# Variants of a minibinder against a YCII-related domain-containing protein

The target is a YCII-related domain-containing protein.

Target sequence: MKYLCQVWFDGTTLDVMTKEEKYKLDSDSLGYDRDLMASGNMIHAEALQSPSSAVTVRVRNGETSVTDGPFIETKEYLGGFILIEAKDLNDAIRIAAGIPLAKLGAIEVRPIYSFGPDV

Starting binder sequence: SEEEKDKLAREYIKEQIENLKEFLRLKKEGASIEELQKVLEKMEKIHDEMLELDLDDEFTGAAFKAEAAAVNGGSIEEAIEALEYLLANR

Predicted starting complex, target first:
């Protein structure tokens, strides 16, 4: 079953990190991604640019509006994601707990919606 | 010197390009996960050594991003192109 692990953290935490601390975090994160690849849990992962690079798009009555910034401006922001294959939610939670950024922020684990006959 | 560090960083990027080409070839040939992991270990060593030597941040970051593309389901071809562009334009 597929789960989206959404990585949330406070940008001010990253702003006070040294160059060495940032490299270690990146290295640990990639090391964990390699472990997930080896175990067959890795589907795809990406890090996102800061919310300052985001735009929000709405369409109302056929009219498009574009606003600079993320949909919701918060102290914590979505910094990346890992799409995983896991046995069940408990397995997905175990995988999410190993993500290095879980110690500095939060990992929101959400099952991927499955299209099918169970209506 | 800074000149020696720049030259060394470029050599590491060239080696990372060859590692990516090897990874892509092995993947297309249906190589085992164990064979792919050996190439990933070479890629990791590149980034680790560049960090230890405090080489240029842009080159070091590019080497890391190239390895990440192999690991996280990204495009190896695009990673190769990005490194080649970096060498040609820096």
């Amino acid at each position: 079953m597929k789960y989206l692990c959404q990585v949330w953290f406070d940008g001010t935490t990253l702003d006070v990190m040294t160059k060495e601390e940032k490299y270690k975090l990146d290295s640990d994160s990639l090391g964990y991604d390699r472990d997930l690849m080896a175990s067959g849990n890795m589907i795809h992962a990406e890090a996102l640019q800061s919310p300052s690079s985001a735009v929000t798009v709405r369409v109302r009555n056929g009219e498009t509006s574009v606003t600079d910034g993320p949909f919701i401006e918060t102290k914590e922001y979505l910094g990346g994601f890992i799409l995983i294959e896991a046995k069940d939610l408990n397995d997905a939670i175990r995988i999410a707990a190993g993500i290095p950024l879980a110690k500095l922020g939060a990992i929101e684990v959400r099952p991927i919606y499955s299209f099918g006959p169970d209506v | 010197s800074e000149e020696e560090k720049d030259k060394l960083a470029r050599e590491y990027i060239k080696e990372q390009i060859e590692n990516l080409k090897e990874f892509l070839r092995l993947k297309k040939e249906g190589a085992s996960i164990e064979e792919l992991q050996k190439v990933l270990e070479k890629m990791e060593k590149i980034h680790d050594e560049m960090l230890e030597l405090d080489l240029d941040d842009e080159f070091t970051g590019a080497a890391f991003k190239a390895e990440a593309a192999a690991v996280n389901g990204g495009s190896i071809e695009e990673a190769i192109e990005a490194l080649e562009y970096l060498l040609a334009n820096r």

All structures and binding effects described here come from computation, not from measurement.

## Variant 1: A70M

The starting design is the current lead. Its A70, on helix 3, only grazes target M37 and is replaced with methionine. In our computational screen, A70M is predicted to weaken binding. The variant cannot be placed reliably on the target, so its contacts are unknown. The longer side chain may simply lack room.

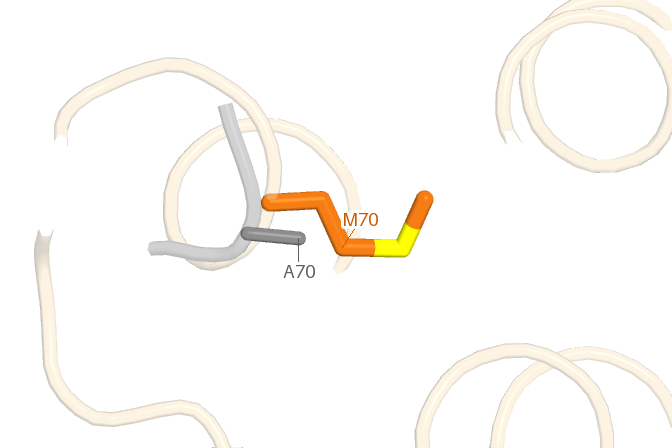
A70M is shown with the old side chain gray and the new one orange; target residues, blue in the close-ups, are too distant to appear here. Dashes in these pictures mark polar contacts in a single prediction; the text goes by what most predictions agree on, which may be fewer bonds.

## Variant 2: D57E

Binder D57, on helix 3, forms a salt bridge with target K19 and a hydrogen bond to target Y23. Bottom line on D57E: predicted binding is essentially unaffected. Glutamate, one carbon longer, keeps the salt bridge and loses the hydrogen bond, suggesting that this bond contributes little. The current lead keeps D57.

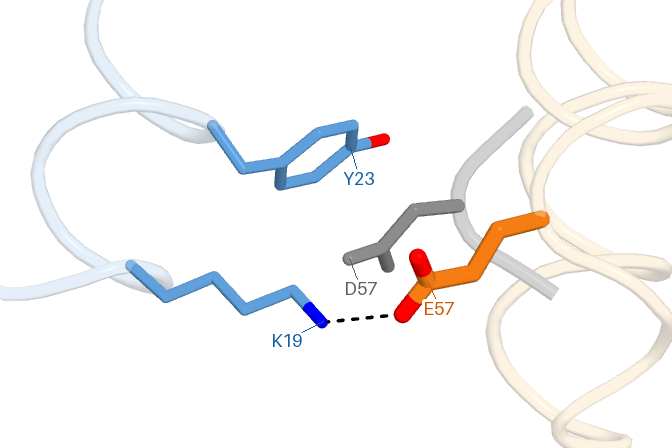
D57E is shown with target K19 and Y23.

## Variant 3: A66G

Binder A66, on helix 3, has no lasting contact with the target, and this edit removes its methyl group. The A66G variant's modelled grip is about as tight as before. Glycine makes no lasting contact either, which probably explains the indifference. The edit is not carried forward.

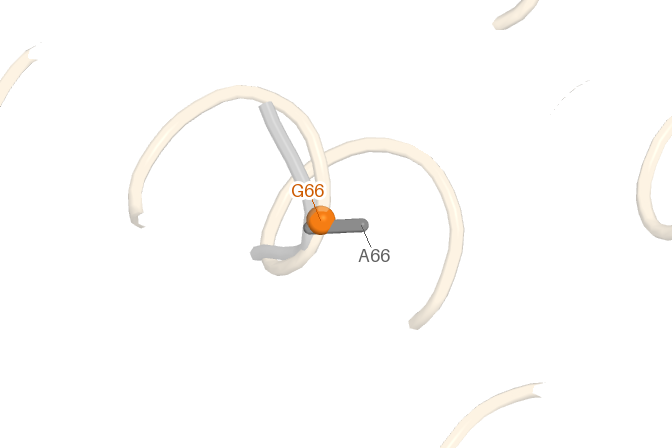
A66G is shown, with no target residue near enough to draw.

## Variant 4: D57L and V71Q

On binder helix 3, leucine replaces D57, the partner of target K19 and Y23, and glutamine replaces V71, which rests against target L30, D33 and R34. The double substitution sharply reduces predicted affinity. No dependable model of the complex emerges. Leucine cannot form the salt bridge, and glutamine brings a longer, polar group to a packing site. Either or both could be responsible.

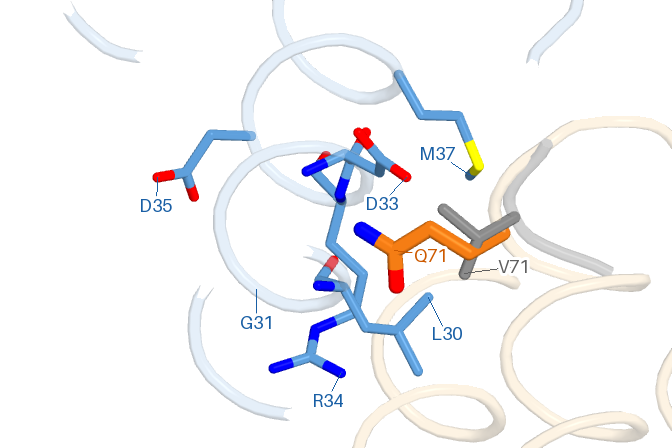
V71Q is overlaid on the current lead's pose, near target L30, D33, R34 and M37.

## Variant 5: I33G

Binder I33, on helix 2, lies against target M37, and glycine removes its side chain entirely. Our screen predicts that I33G weakens binding. The binder's placement becomes uncertain. Lost hydrophobic contact with the methionine is a likely cause, although glycine may also destabilize the helix.

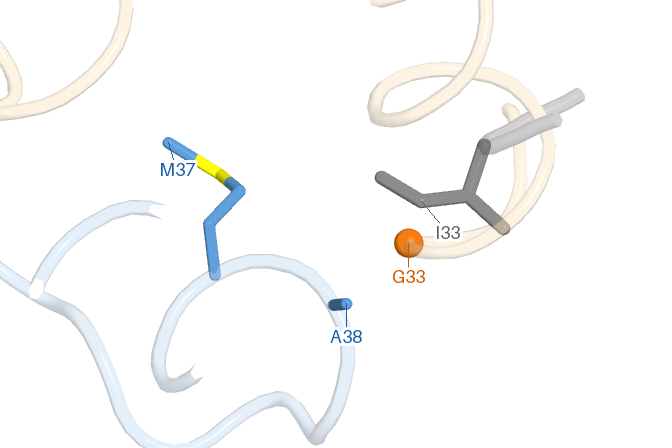
I33G is shown beside target M37 and A38.

## Variant 6: F64V and E67D

Both edits shorten side chains on binder helix 3. F64 sits against target D26 and L30, while E67 touches target L30 and forms a salt bridge with target R34. Bottom line on F64V with E67D: much poorer predicted binding. The modelled arrangement is too uncertain to supply new contacts. The shorter residues plausibly cover less of target L30, and aspartate may fall short of the arginine, but their effects cannot be separated.

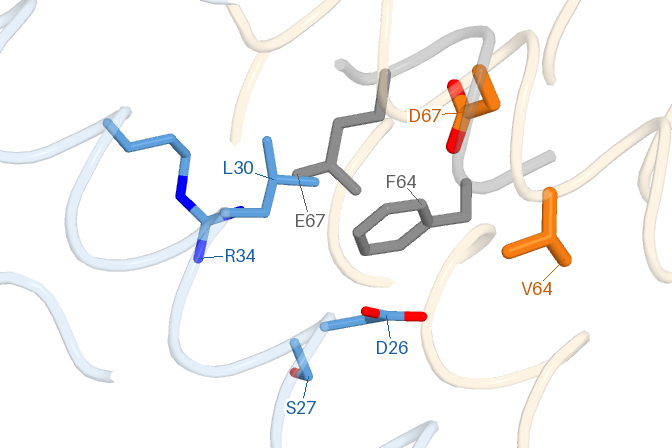
F64V and E67D are overlaid on the current lead's pose, with target D26, S27, L30 and R34.

## Variant 7: Q37I and N72I

Two binder amides become isoleucines. Q37, on helix 2, only brushes target R34, M37 and A38. N72, at the end of helix 3, lies against target A45 and uses its backbone to hydrogen-bond with target H44 and the A45 backbone. This variant's predicted grip is looser than before. It has no clear bound position. Both sites lose side-chain hydrogen-bonding capacity, but the pair alone cannot show which edit matters.

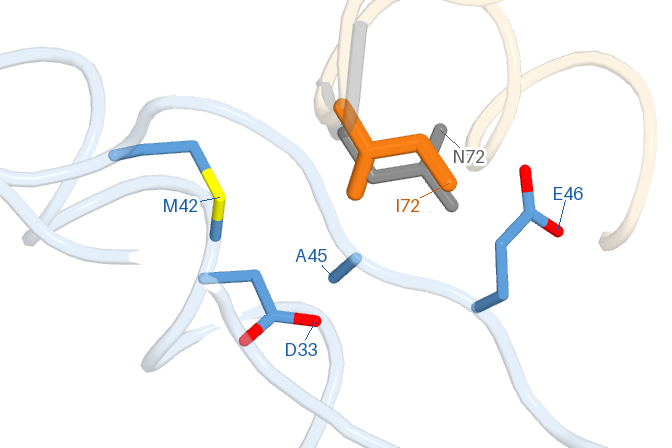
The N72I edit of this pair is shown with target D33, M42, A45 and E46.

## Variant 8: F64T

Binder F64, whose ring meets target D26 and L30, now changes alone. The F64T substitution reduces computed affinity for the target. No reliable pose results. Threonine is small, polar and less suited to helices, so it probably cannot replace the broad hydrophobic surface of the ring.

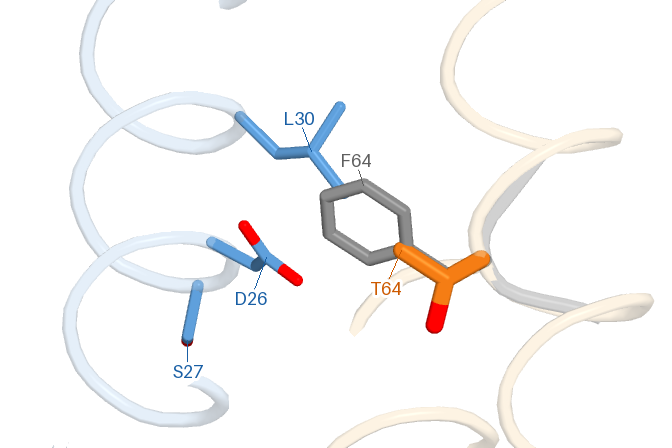
F64T is shown with target D26, S27 and L30.

## Variant 9: N72I

Isoleucine again replaces binder N72, the neighbour of target H44 and A45, this time with binder Q37 intact. In our computational screen, N72I is predicted to weaken binding. The new contacts cannot be resolved, but this edit is enough to cause a loss without Q37I. Branching close to the backbone might disturb the hydrogen bonds to the target strand, or the site might prefer a polar group.

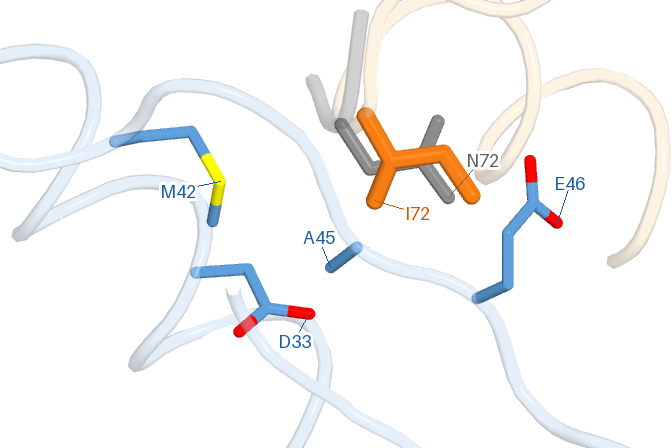
N72I alone is shown with target D33, M42, A45 and E46.

## Variant 10: N72L

Binder N72, against target H44 and A45, becomes leucine, which resembles asparagine in shape but is nonpolar. Bottom line on N72L: poorer predicted binding. Again there is no trustworthy pose. Leucine branches farther out than isoleucine, so branching near the backbone cannot explain both results. Loss of polarity near target D33 fits better.

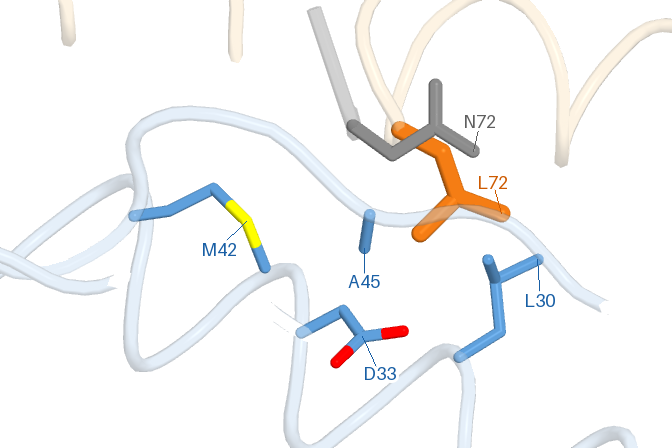
N72L is shown with target L30, D33, M42 and A45.

## Variant 11: N72Q and G74Q

Glutamine replaces both binder N72, which contacts target H44 and A45, and binder G74, a loop residue that scarcely reaches target H44. The variant's modelled grip on the target is much tighter than before, and it becomes the current lead.

Binder Q72 keeps the packing and backbone pairing with target A45 and gains a hydrogen bond to target D33, though its bond to target H44 goes. Binder Q74 hydrogen-bonds to the target's A45 backbone and to E46, which it also rests against. Elsewhere, binder L40 loses contact with target R34. The wider polar network probably explains the gain, but neither edit can be credited alone.

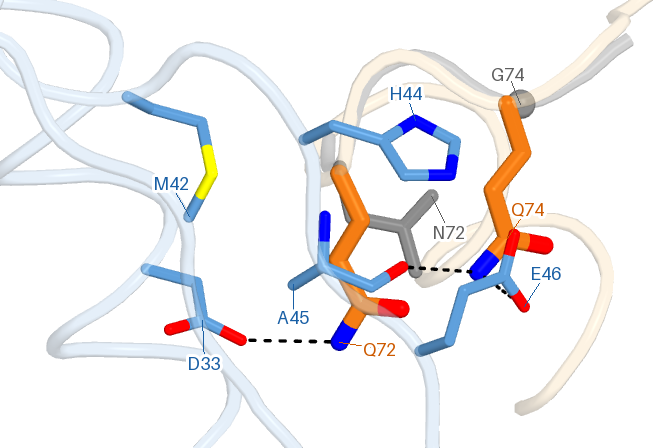
N72Q and G74Q are shown with target D33, M42, H44, A45 and E46.

## Variant 12: L40K and F64A

Binder L40, on helix 2, touches target M37 and becomes lysine. Binder F64, against target D26 and L30, becomes alanine. Together the substitutions greatly reduce predicted affinity. The complex cannot be modelled with confidence. One hydrophobic contact acquires a charge and another loses its ring, so both may suffer, in unknown proportion.

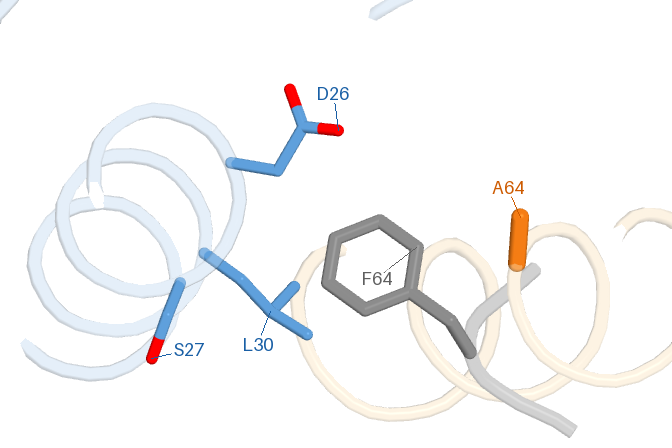
F64A is overlaid on the current lead's pose, with target D26, S27 and L30.

## Variant 13: Q72I

Binder Q72 hydrogen-bonds to target D33 and pairs with the backbone of target A45. Our screen predicts that Q72I weakens binding severely. No convincing pose remains, even with binder Q74 present. Isoleucine's side chain cannot bond to the aspartate, which supports the inference that this position favors a hydrogen-bond donor.

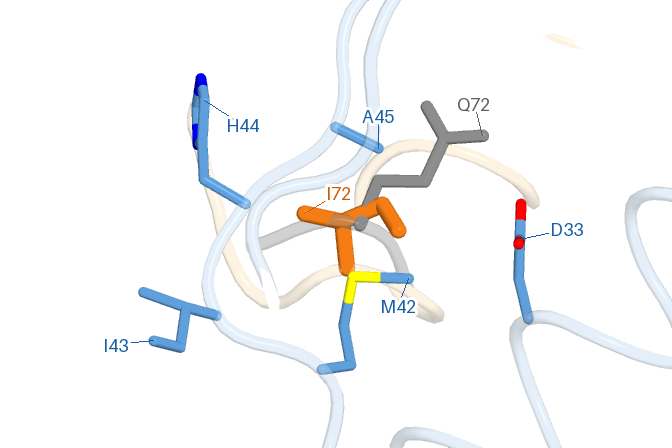
Q72I is overlaid on the current lead's pose, with target D33, M42, I43, H44 and A45.

## Variant 14: E41D

Binder E41, on helix 2, makes only glancing contact with target R34. Aspartate keeps its charge on a shorter side chain. Bottom line on E41D: improved predicted binding, and the edit joins the current lead. D41 forms a salt bridge with target R34, and binder Q37 gains side-chain and backbone hydrogen bonds to the same arginine. The shorter acid may hold the arginine where several partners can reach it.

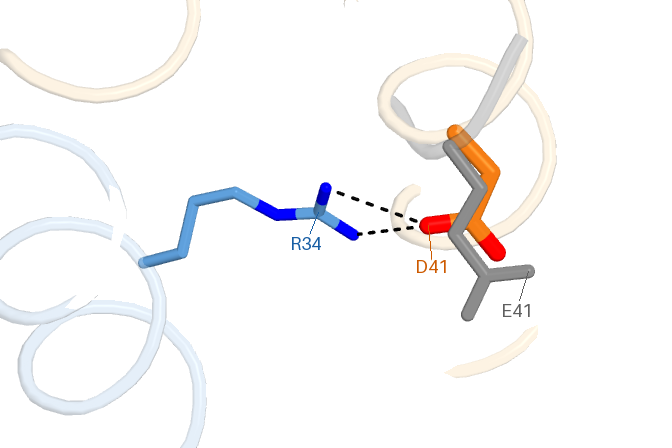
E41D is shown with target R34.

## Variant 15: V71H

In the current lead, V71 nestles among target L30, D33, R34 and M37. The V71H variant's predicted grip is far looser than before. Histidine hydrogen-bonds to the backbone of target L30 but retains packing only with target R34. Binder E67 also loses its contact with target L30 and its salt bridge to target R34.

New contacts appear from binder H47 to target S27 and from binder T60 and F64 to target Y23, but apparently do not compensate. The larger, polar ring probably shifts the binder out of a close fit.

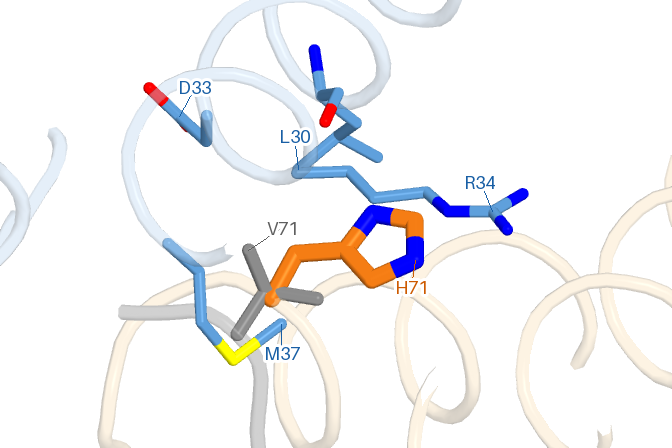
V71H is shown with target L30, D33, R34 and M37.

## Variant 16: L51H

Binder L51, late in helix 2, leans on target Y23 alone. The L51H substitution enhances computed affinity and is carried into the current lead. Histidine spreads across target K19, E20 and Y23 and hydrogen-bonds to E20. Binder H47 and D48 also gain hydrogen bonds to target Y23. The flat ring may fit this stretch of target helix better than leucine does.

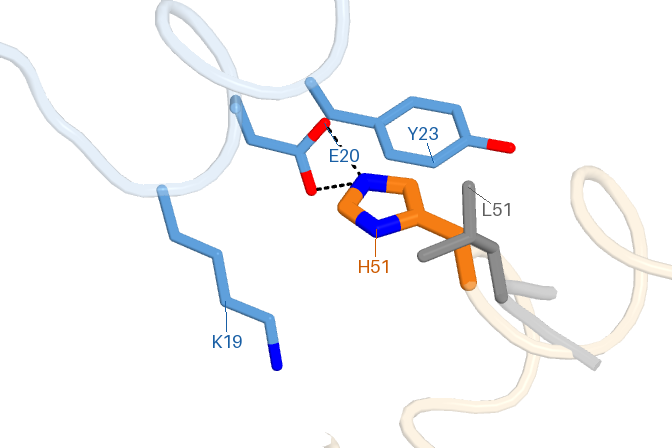
L51H is shown with target K19, E20 and Y23.

## Variant 17: H51F

Binder H51, which covers target K19, E20 and Y23 and hydrogen-bonds to E20, becomes phenylalanine. In our computational screen, H51F is predicted to leave binding about unchanged. Phenylalanine touches the same residues without the hydrogen bond, suggesting that ring packing matters more than that bond. The current lead keeps H51.

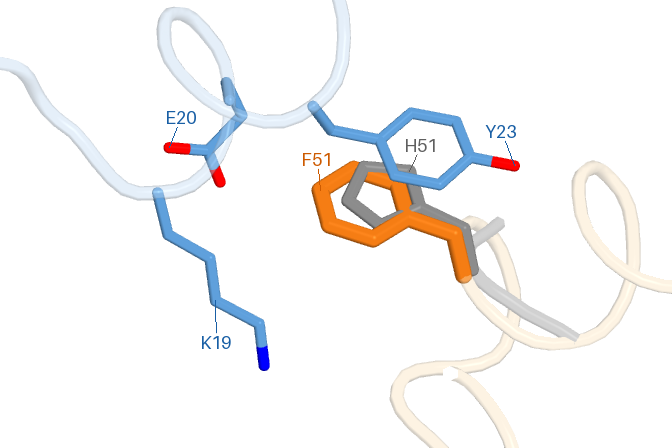
H51F is shown with target K19, E20 and Y23.

## Variant 18: A68W and Q72W

Tryptophan enters binder helix 3 twice. It replaces A68, which lightly touches target L30, and Q72, which bonds to target D33 and A45. Bottom line on A68W with Q72W: poorer predicted binding.

Binder W68 lies against target D26, S29 and L30, and binder W72 against target A45, E46 and A47. Both hydrogen-bond to target D33. However, binder G73 and Q74 lose their contacts with target H44, and Q74 loses its bond to the target A45 backbone. The added bulk may displace the loop at a cost that outweighs the new packing, though neither edit is tested alone.

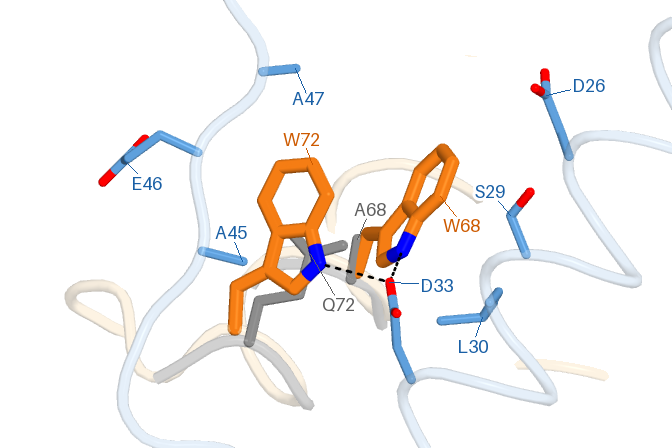
A68W and Q72W are shown with target D26, S29, L30, D33, A45, E46 and A47.

## The final design

The best design overall is variant 16, which carries E41D, L51H, N72Q and G74Q. It is predicted to bind much more strongly than the starting design, and its interface is modelled with confidence.

Final binder sequence: SEEEKDKLAREYIKEQIENLKEFLRLKKEGASIEELQKVLDKMEKIHDEMHELDLDDEFTGAAFKAEAAAVQGQSIEEAIEALEYLLANR

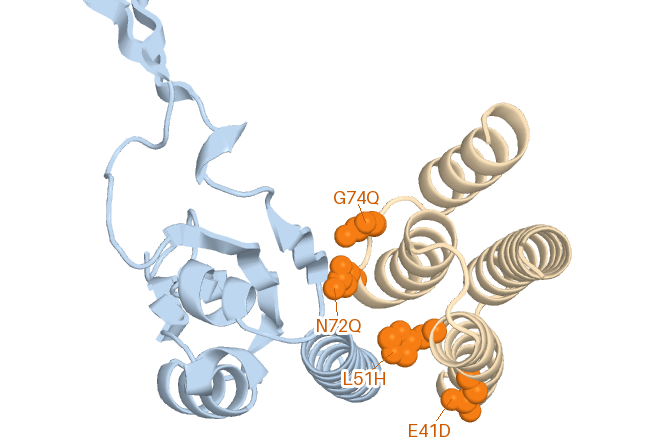
The final complex is shown with the target pale blue, the binder pale orange and the side chains that differ from the start as orange spheres.

## What this target wants from a binder

The predictions favor a hydrophobic centre over target L30 and M37. On the binder, that means a large ring at 64, a compact nonpolar residue such as valine at 71, and aliphatic side chains at 33 and probably 40, although 40 is changed only as part of a pair.

Around that centre, they favor polar groups with suitable reach. Target R34 is met by binder Q37, D41, E44 and E67, with aspartate preferred over glutamate at 41. Binder glutamines at 72 and 74, introduced together, engage target D33 and the strand from H44 to E46. Near target K19, E20 and Y23, either histidine or phenylalanine suits binder position 51, and either acid serves at 57.

The predictions disfavor shrinking binder I33 or F64, putting methionine at 70 or histidine at 71, and placing an aliphatic residue at 72. They also disfavor paired tryptophans at 68 and 72, where extra packing comes with the loss of loop contacts to the target strand.